Student: The target is a bacterial thioredoxin: MILLTDENFKEEIQNSQKPMLVDFWSAHCLPCFMLFPVLEKLSEEYKDRALFAKLNIDESPNTARDYEIDRIPLVLLFKEGKLAGGFVGFQPEETVKEWLEKNLAQ

The starting minibinder is: SAIRRRVENLYQDVRFFLRLLEQQPEDYSDFIRDVREILEELRNAGDDEEELEETRKRALDKFYEIVERLQ

The predicted pose of the binder on its target:
Amino acid sequence: MILLTDENFKEEIQNSQKPMLVDFWSAHCLPCFMLFPVLEKLSEEYKDRALFAKLNIDESPNTARDYEIDRIPLVLLFKEGKLAGGFVGFQPEETVKEWLEKNLAQ
Amino acid sequence: SAIRRRVENLYQDVRFFLRLLEQQPEDYSDFIRDVREILEELRNAGDDEEELEETRKRALDKFYEIVERLQ
């Protein structure tokens, strides 16, 4: 997965040639770490259809503030630099795949 | 190397996961043992890129299986 920070977030989102899924997480968030292997596995499966990225909100407070992040894990999907969807909280692989198929079908 | 970096990133993710499990009030002793084994495998990975990728994938599968058990 791509590592995003306050320094590269805007550029990576704007310049992405595919939909980009961004996982916002914290080092103090157990469900965030439960979601990591799920998203890492799906990133390999969906490599031709989407880019998968993550951002540590503890180390990138400006981006966290810009999106008013108050619940984690938060997963946001960006298409052509614009927010296209999202979900909050841990979700099992099958649920994330159903969500991806619905949200990438555009 | 890109593979070495991916192994290092996975190691850090699993290490944070271990720390959080150890801080929970619940008894996660079996999970903690299994997570420590993943860290041992990642730490003992050599420098061969093919072996590193195999180790990374096996570790990721084990991490996934632990998450399924925690659900």
């Amino acid at each position: 997965m791509i590592l995003l920070t306050d320094e590269n977030f805007k550029e990576e989102i704007q310049n992405s040639q595919k939909p980009m899924l961004v996982d916002f997480w914290s080092a103090h968030c157990l469900p965030c770490f439960m979601l990591f292997p799920v998203l890492e596995k799906l990133s390999e499966e969906y490599k031709d259809r989407a880019l998968f990225a993550k951002l540590n909100i503890d180390e990138s407070p400006n981006t966290a503030r810009d999106y008013e992040i108050d619940r984690i894990p938060l997963v946001l999907l960006f298409k052509e630099g614009k927010l296209a969807g999202g979900f909050v909280g841990f979700q099992p692989e099958e649920t994330v795949k159903e969500w991806l198929e619905k949200n990438l079908a555009q | 190397s890109a593979i070495r970096r991916r192994v290092e990133n996975l190691y850090q993710d699993v290490r944070f996961f271990l720390r959080l499990l150890e801080q929970q009030p619940e008894d996660y002793s079996d999970f903690i043992r299994d997570v420590r084994e993943i860290l041992e495998e990642l730490r003992n990975a050599g420098d061969d890129e093919e072996e590193l990728e195999e180790t990374r994938k096996r570790a990721l599968d084990k991490f996934y299986e632990i998450v399924e058990r925690l659900q």

Where do they meet?

Tutor: The binder's first and third helices cover a mostly nonpolar patch of the target, including Leu30, Phe33, Met34, Phe36 and Pro37, bordered by charged Glu40, Lys41, Glu44 and Lys54. All structures here, and all verdicts on binding, are computed rather than measured.

Student: What do K57E and Y64M do, in the third helix?

Tutor: Predicted affinity rises, and this becomes the parent sequence. Binder Tyr64 reached target Pro37, Val38, Lys41 and Glu93; methionine keeps only the nonpolar pair, while binder Asp61 gains a salt bridge to Lys41. Position 57 loses a marginal contact with target Glu44. A slimmer side chain at 64 may fit better, but neither change is tested alone.

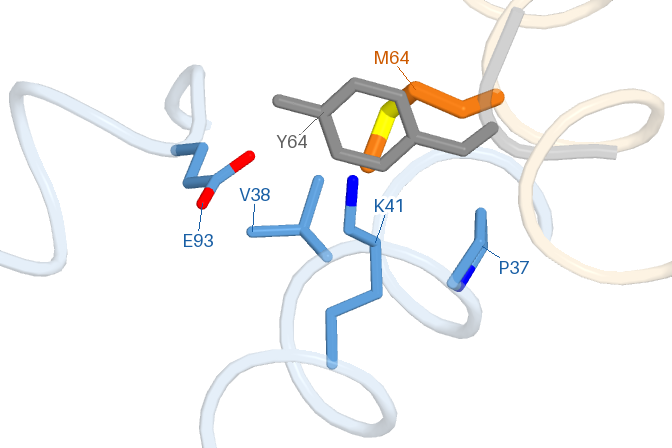
Y64M beside target Pro37, Val38, Lys41 and Glu93, with the old side chain gray, the new orange and the target blue. Only one of the repeated predictions is pictured each time, with dashes for its possible hydrogen bonds; a bond that most other predictions lack is treated as absent in the text.

Student: And F17Y, in the first helix, with L60M in the third?

Tutor: Predicted binding is far weaker, so the parent stays. Binder Phe17 rested on target Leu30 and Phe33, and Leu60 on Pro37 and Glu40. A hydroxyl may be unwelcome among those nonpolar neighbours of Phe17, but the variant has no reliable pose to check.

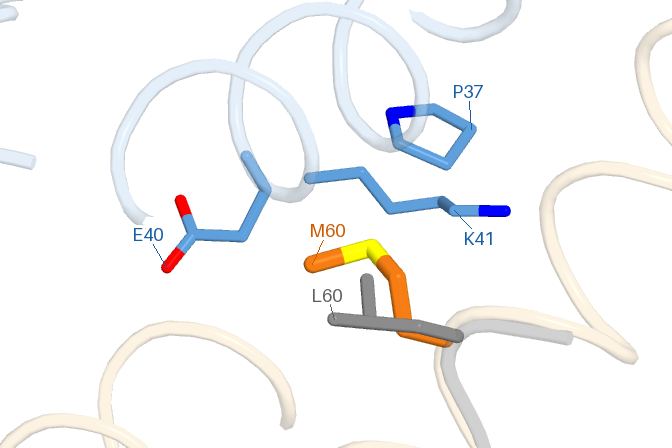
L60M laid onto the earlier pose, near target Pro37, Glu40 and Lys41.

Student: What about M64E with V67I, both in the third helix?

Tutor: The variant ranks much lower and is dropped. Its placement is uncertain, but glutamate could bring a charge against target Pro37 and Val38. Isoleucine also adds bulk where binder Val67 met target Met34, Pro37 and Phe90.

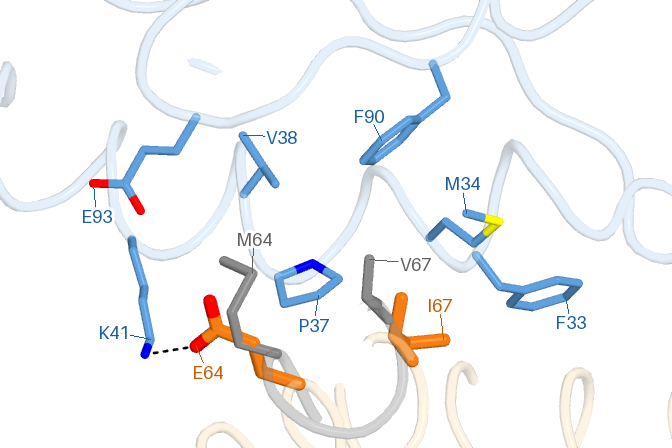
M64E and V67I near target Met34, Pro37, Val38 and Phe90.

Student: How does Y28S, in a loop, fare with L60A?

Tutor: Predicted affinity falls sharply, leaving the parent in place. No dependable pose emerges. Binder Tyr28 only grazed target Leu30, so losing leucine's cover over target Pro37 seems the likelier cause, although tyrosine could support the binder's own fold.

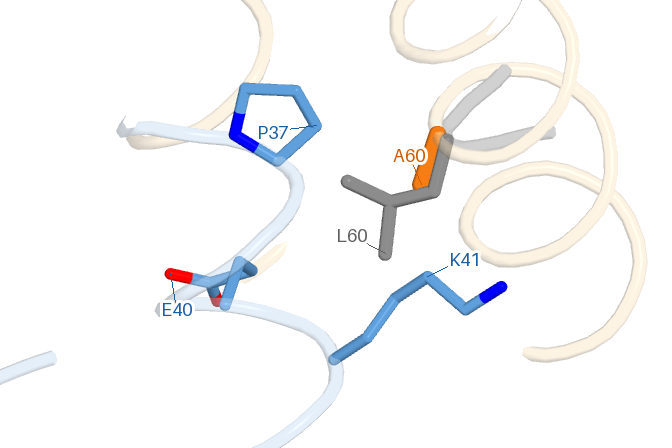
L60A laid onto the earlier pose, beside target Pro37, Glu40 and Lys41.

Student: Next, F17L with R56S, in the third helix?

Tutor: The modelled interaction gets much weaker, and neither is kept. Binder Leu17 still meets target Phe33 but misses Leu30, and serine gives up arginine's salt bridges to target Glu40 and Glu44. Both shorter side chains lose reach, and contacts gained elsewhere apparently cannot compensate.

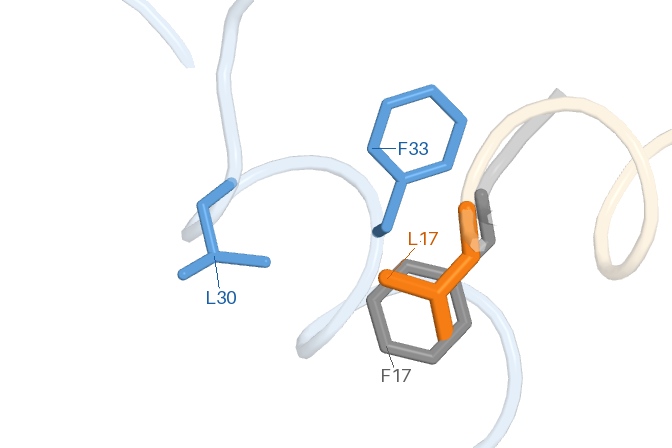
F17L beside target Leu30 and Phe33.

Student: What happens with V67I and L70V, near the third helix's end?

Tutor: This pair ranks far below the parent, which stands. Binder Val67 and Leu70 both touched target Met34. Enlarging one and shortening the other may spoil that fit, though no trustworthy pose shows it.

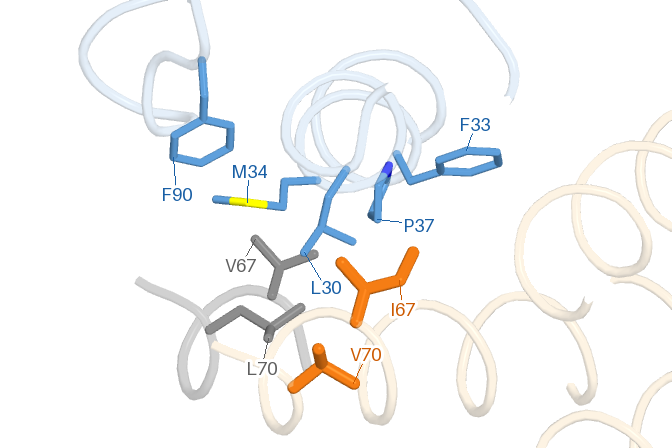
V67I and L70V near target Met34, Pro37 and Phe90.

Student: And V67I with L21W, in the first helix?

Tutor: Predicted binding is much weaker, so both are discarded. Binder Leu21 just brushed target Leu30. Tryptophan could crowd that edge, or isoleucine could crowd target Met34; with the pose unresolved, both are guesses.

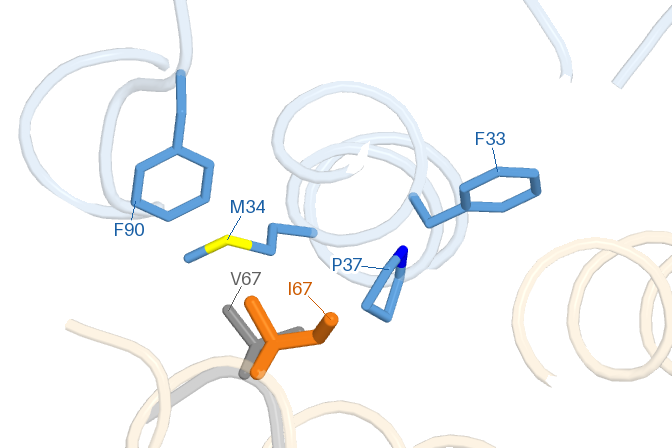
V67I laid onto the earlier pose, near target Met34, Pro37 and Phe90.

Student: What of L60Y with F63L, a helical turn apart?

Tutor: Predicted affinity drops steeply, and the parent remains. Binder Phe63 lay against target Phe33, Phe36 and Pro37, with Leu60 also on Pro37. The variant cannot be placed confidently, but moving the ring to 60 plausibly crowds one spot and underfills the other.

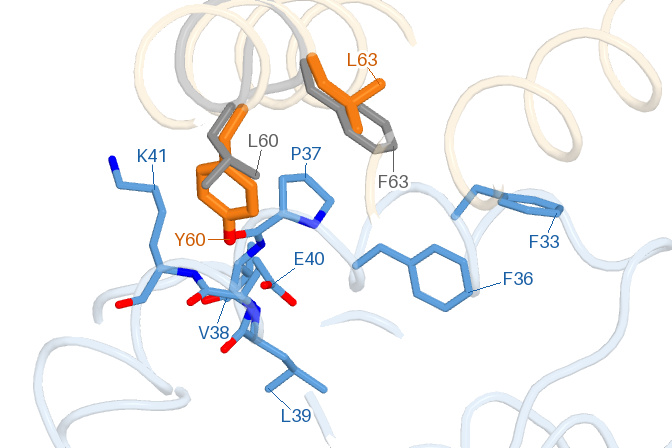
L60Y and F63L laid onto the earlier pose, near target Phe33, Phe36, Pro37 and Glu40.

Student: How about R6E, early in the first helix, with V67I?

Tutor: It ranks much lower and is set aside. Binder Arg6 formed a salt bridge with target Glu44, which glutamate, being negative too, cannot make. Binder Ile67 keeps target Met34 and Pro37 but loses Phe90, and the first helix loses some nonpolar packing.

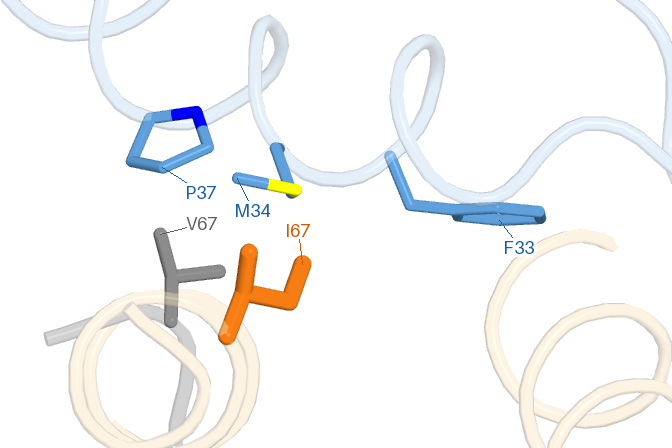
V67I near target Phe33, Met34 and Pro37, with the old binder laid onto the new pose.

Student: And N9E with D13M, both in the first helix?

Tutor: The modelled interaction gets stronger, giving a new parent sequence. Binder Asp13 touched target Phe36 and paired with Lys54. Methionine surrenders that salt bridge but packs against target Trp25, Phe33, Phe36 and Lys54. Position 9 merely shifts a faint contact from target Leu3 to Met1. Filling the aromatic patch probably explains the gain, though the changes come together.

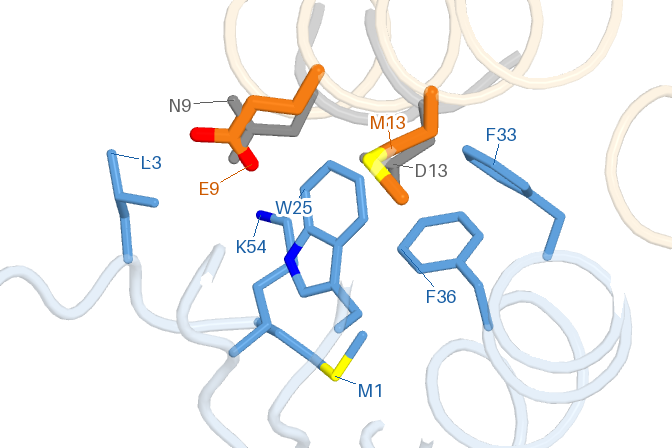
D13M and N9E near target Met1, Trp25, Phe33, Phe36 and Lys54.

Student: What follows from D48T, in a loop, and R56H?

Tutor: Predicted binding is stronger, and both join the parent sequence. Position 48 makes no lasting target contact either way. Binder His56 trades arginine's salt bridges for a hydrogen bond and packing with target Glu40. Meanwhile binder Glu9 gains a salt bridge to target Lys54 and a hydrogen bond to Met1's backbone. These may outweigh the losses, which include binder Asp61's bridge to target Lys41.

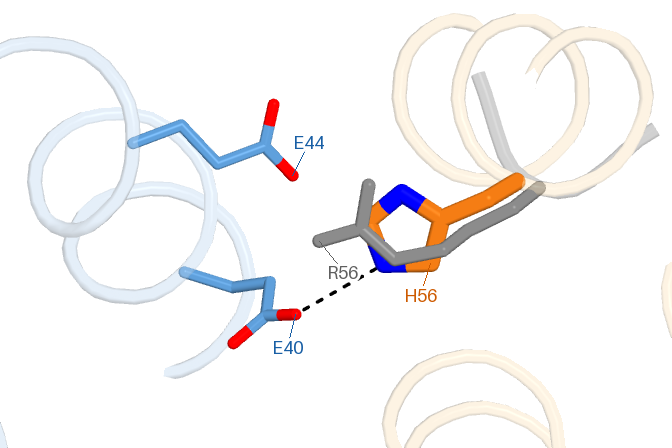
R56H beside target Glu40 and Glu44.

Student: Then H56Y with M64A?

Tutor: Predicted affinity falls a long way, so the parent holds. Binder Tyr56 keeps histidine's contacts with target Glu40, but Ala64 only skims target Pro37 and Lys41 and leaves Val38. That lost packing is a plausible cause, although binder Glu9 also loses its hydrogen bond to target Met1.

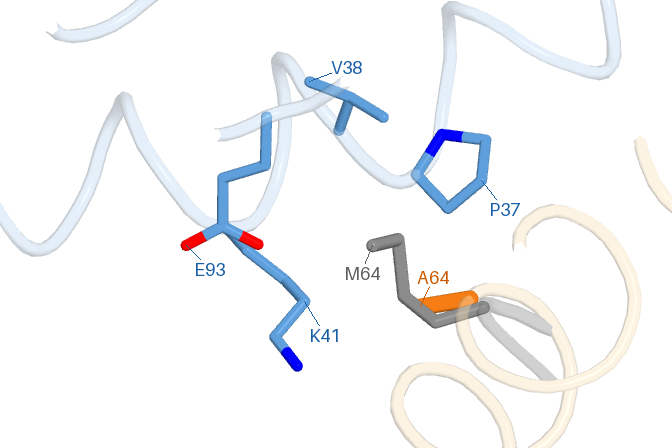
M64A near target Pro37, Val38 and Lys41.

Student: What about L20M, in the first helix, with L60A?

Tutor: The design ranks far lower and is not carried forward. Binder Leu20 nestled among target His28, Cys29, Leu30 and Phe33. No credible pose shows whether methionine fits there, but alanine at 60 features in another large fall, perhaps because it leaves target Pro37 poorly covered.

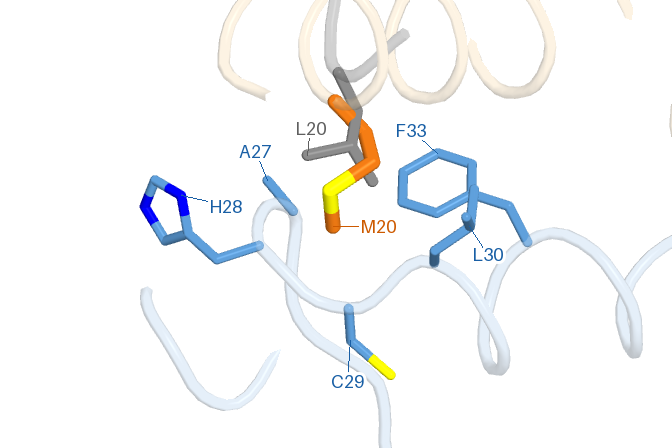
L20M near target His28, Cys29, Leu30 and Phe33.

Student: And F16Y, also in the first helix, with F63M?

Tutor: Much weaker binding is predicted, and the parent is retained. Binder Tyr16 meets target Trp25, Ala27 and Phe33, as phenylalanine did. Binder Met63 keeps target Pro37 but loses Phe33 and Phe36, suggesting that the ring matters, though the new hydroxyl at 16 could also carry a cost.

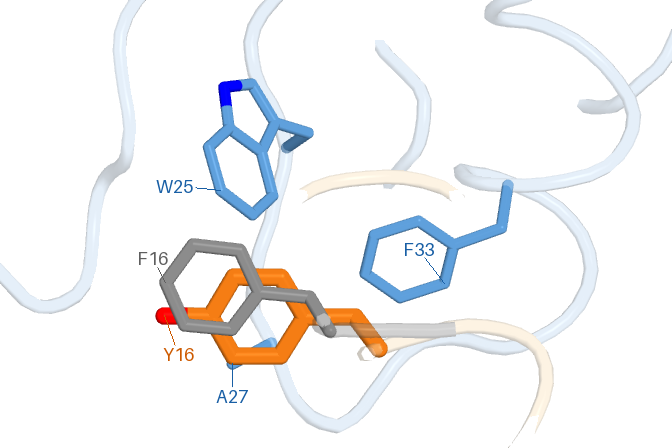
F16Y beside target Trp25, Ala27 and Phe33.

Student: How do L21F and M64L fare?

Tutor: The modelled interaction weakens greatly, so neither stays. Branched leucine may suit target Pro37 and Val38 less well than flexible methionine, or a ring at 21 may jostle target Leu30. The pose is too uncertain to tell.

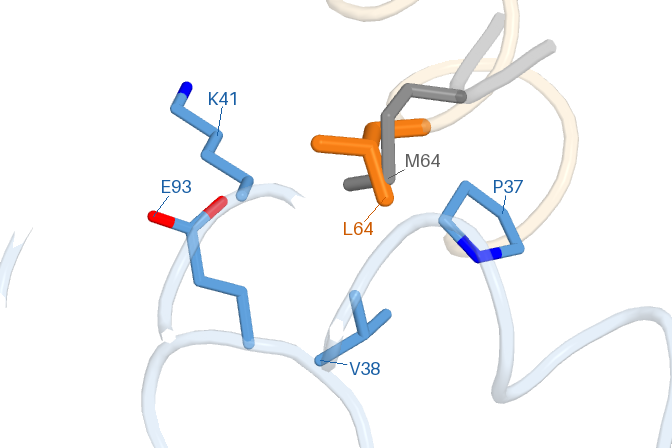
M64L near target Pro37, Val38 and Lys41.

Student: What does H56Y do alongside L70A?

Tutor: It ranks far beneath the parent, which is unchanged. There is no firm pose, but alanine probably cannot reach target Met34 as binder Leu70 did. Tyrosine at 56 kept its target Glu40 contacts earlier, yet both variants carrying it fall, so it remains suspect.

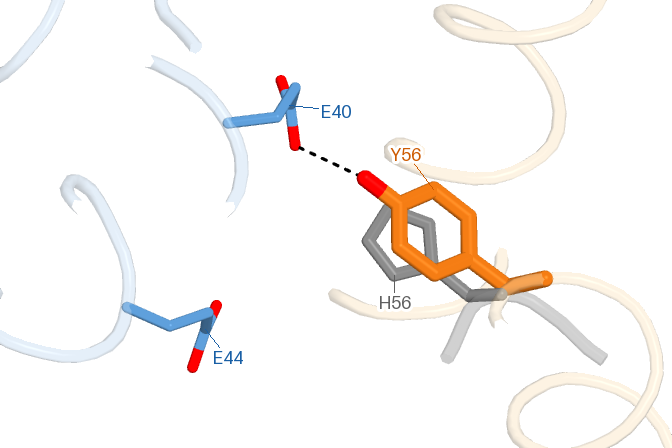
H56Y beside target Glu40 and Glu44.

Student: And R6K with V67I?

Tutor: Predicted affinity falls heavily, and the parent stays. Binder Lys6 preserves the salt bridge to target Glu44, and Ile67 adds target Pro37 to Met34 and Phe90. Elsewhere, binder Phe16 loses target Ala27 and binder Phe63 loses target Phe33. These contacts hardly explain so large a fall, but every round with V67I goes this way, hinting that its extra bulk disturbs the fit.

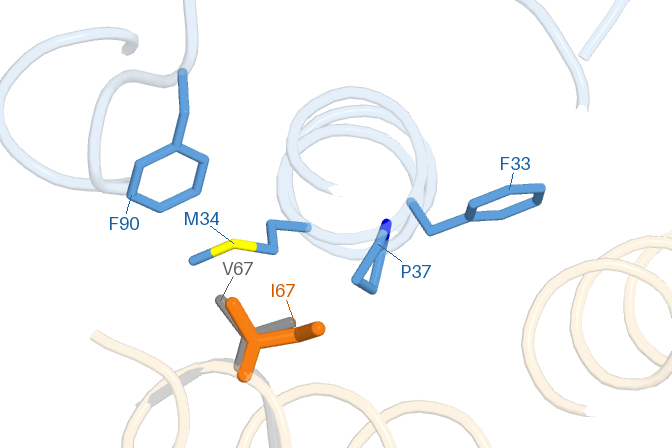
V67I near target Phe33, Met34, Pro37 and Phe90.

Student: Which design ranks highest overall?

Tutor: The one carrying N9E, D13M, D48T, R56H, K57E and Y64M. It ranks far above the start, with a confidently predicted interface: SAIRRRVEELYQMVRFFLRLLEQQPEDYSDFIRDVREILEELRNAGDTEEELEETHERALDKFMEIVERLQ

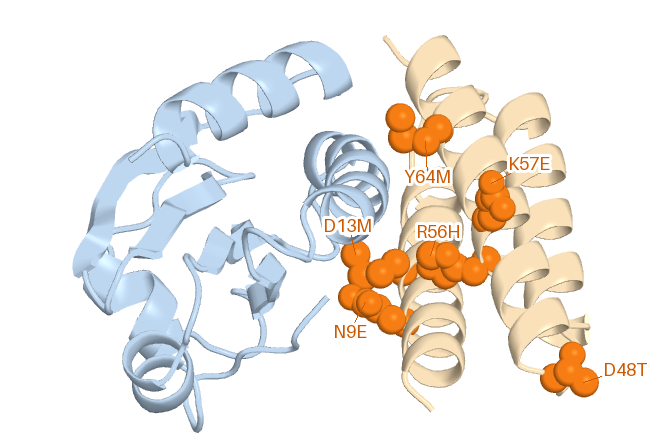
The whole final complex, target pale blue and binder pale orange, with side chains that differ from the start as orange spheres.

Student: So what does this target want from a binder?

Tutor: The predictions favor closely fitted nonpolar side chains around target Phe33, Phe36 and Pro37. In the binder's first helix, that means methionine at 13, phenylalanine at 16 and 17, and leucine at 20. In the third, it means leucine at 60 and 70, phenylalanine at 63, methionine at 64 and valine at 67. At the rim, they favor polar partners: binder Arg6 for target Glu44, binder Glu9 for target Lys54, and binder His56 for target Glu40.

Since changes always come in pairs, individual preferences are inferences. Still, the predictions argue against trimming 60, 64 or 70 to alanine, removing the rings at 17 or 63, putting a negative charge at 6 or 64, and enlarging 21 or 67, even by the small step from valine to isoleucine.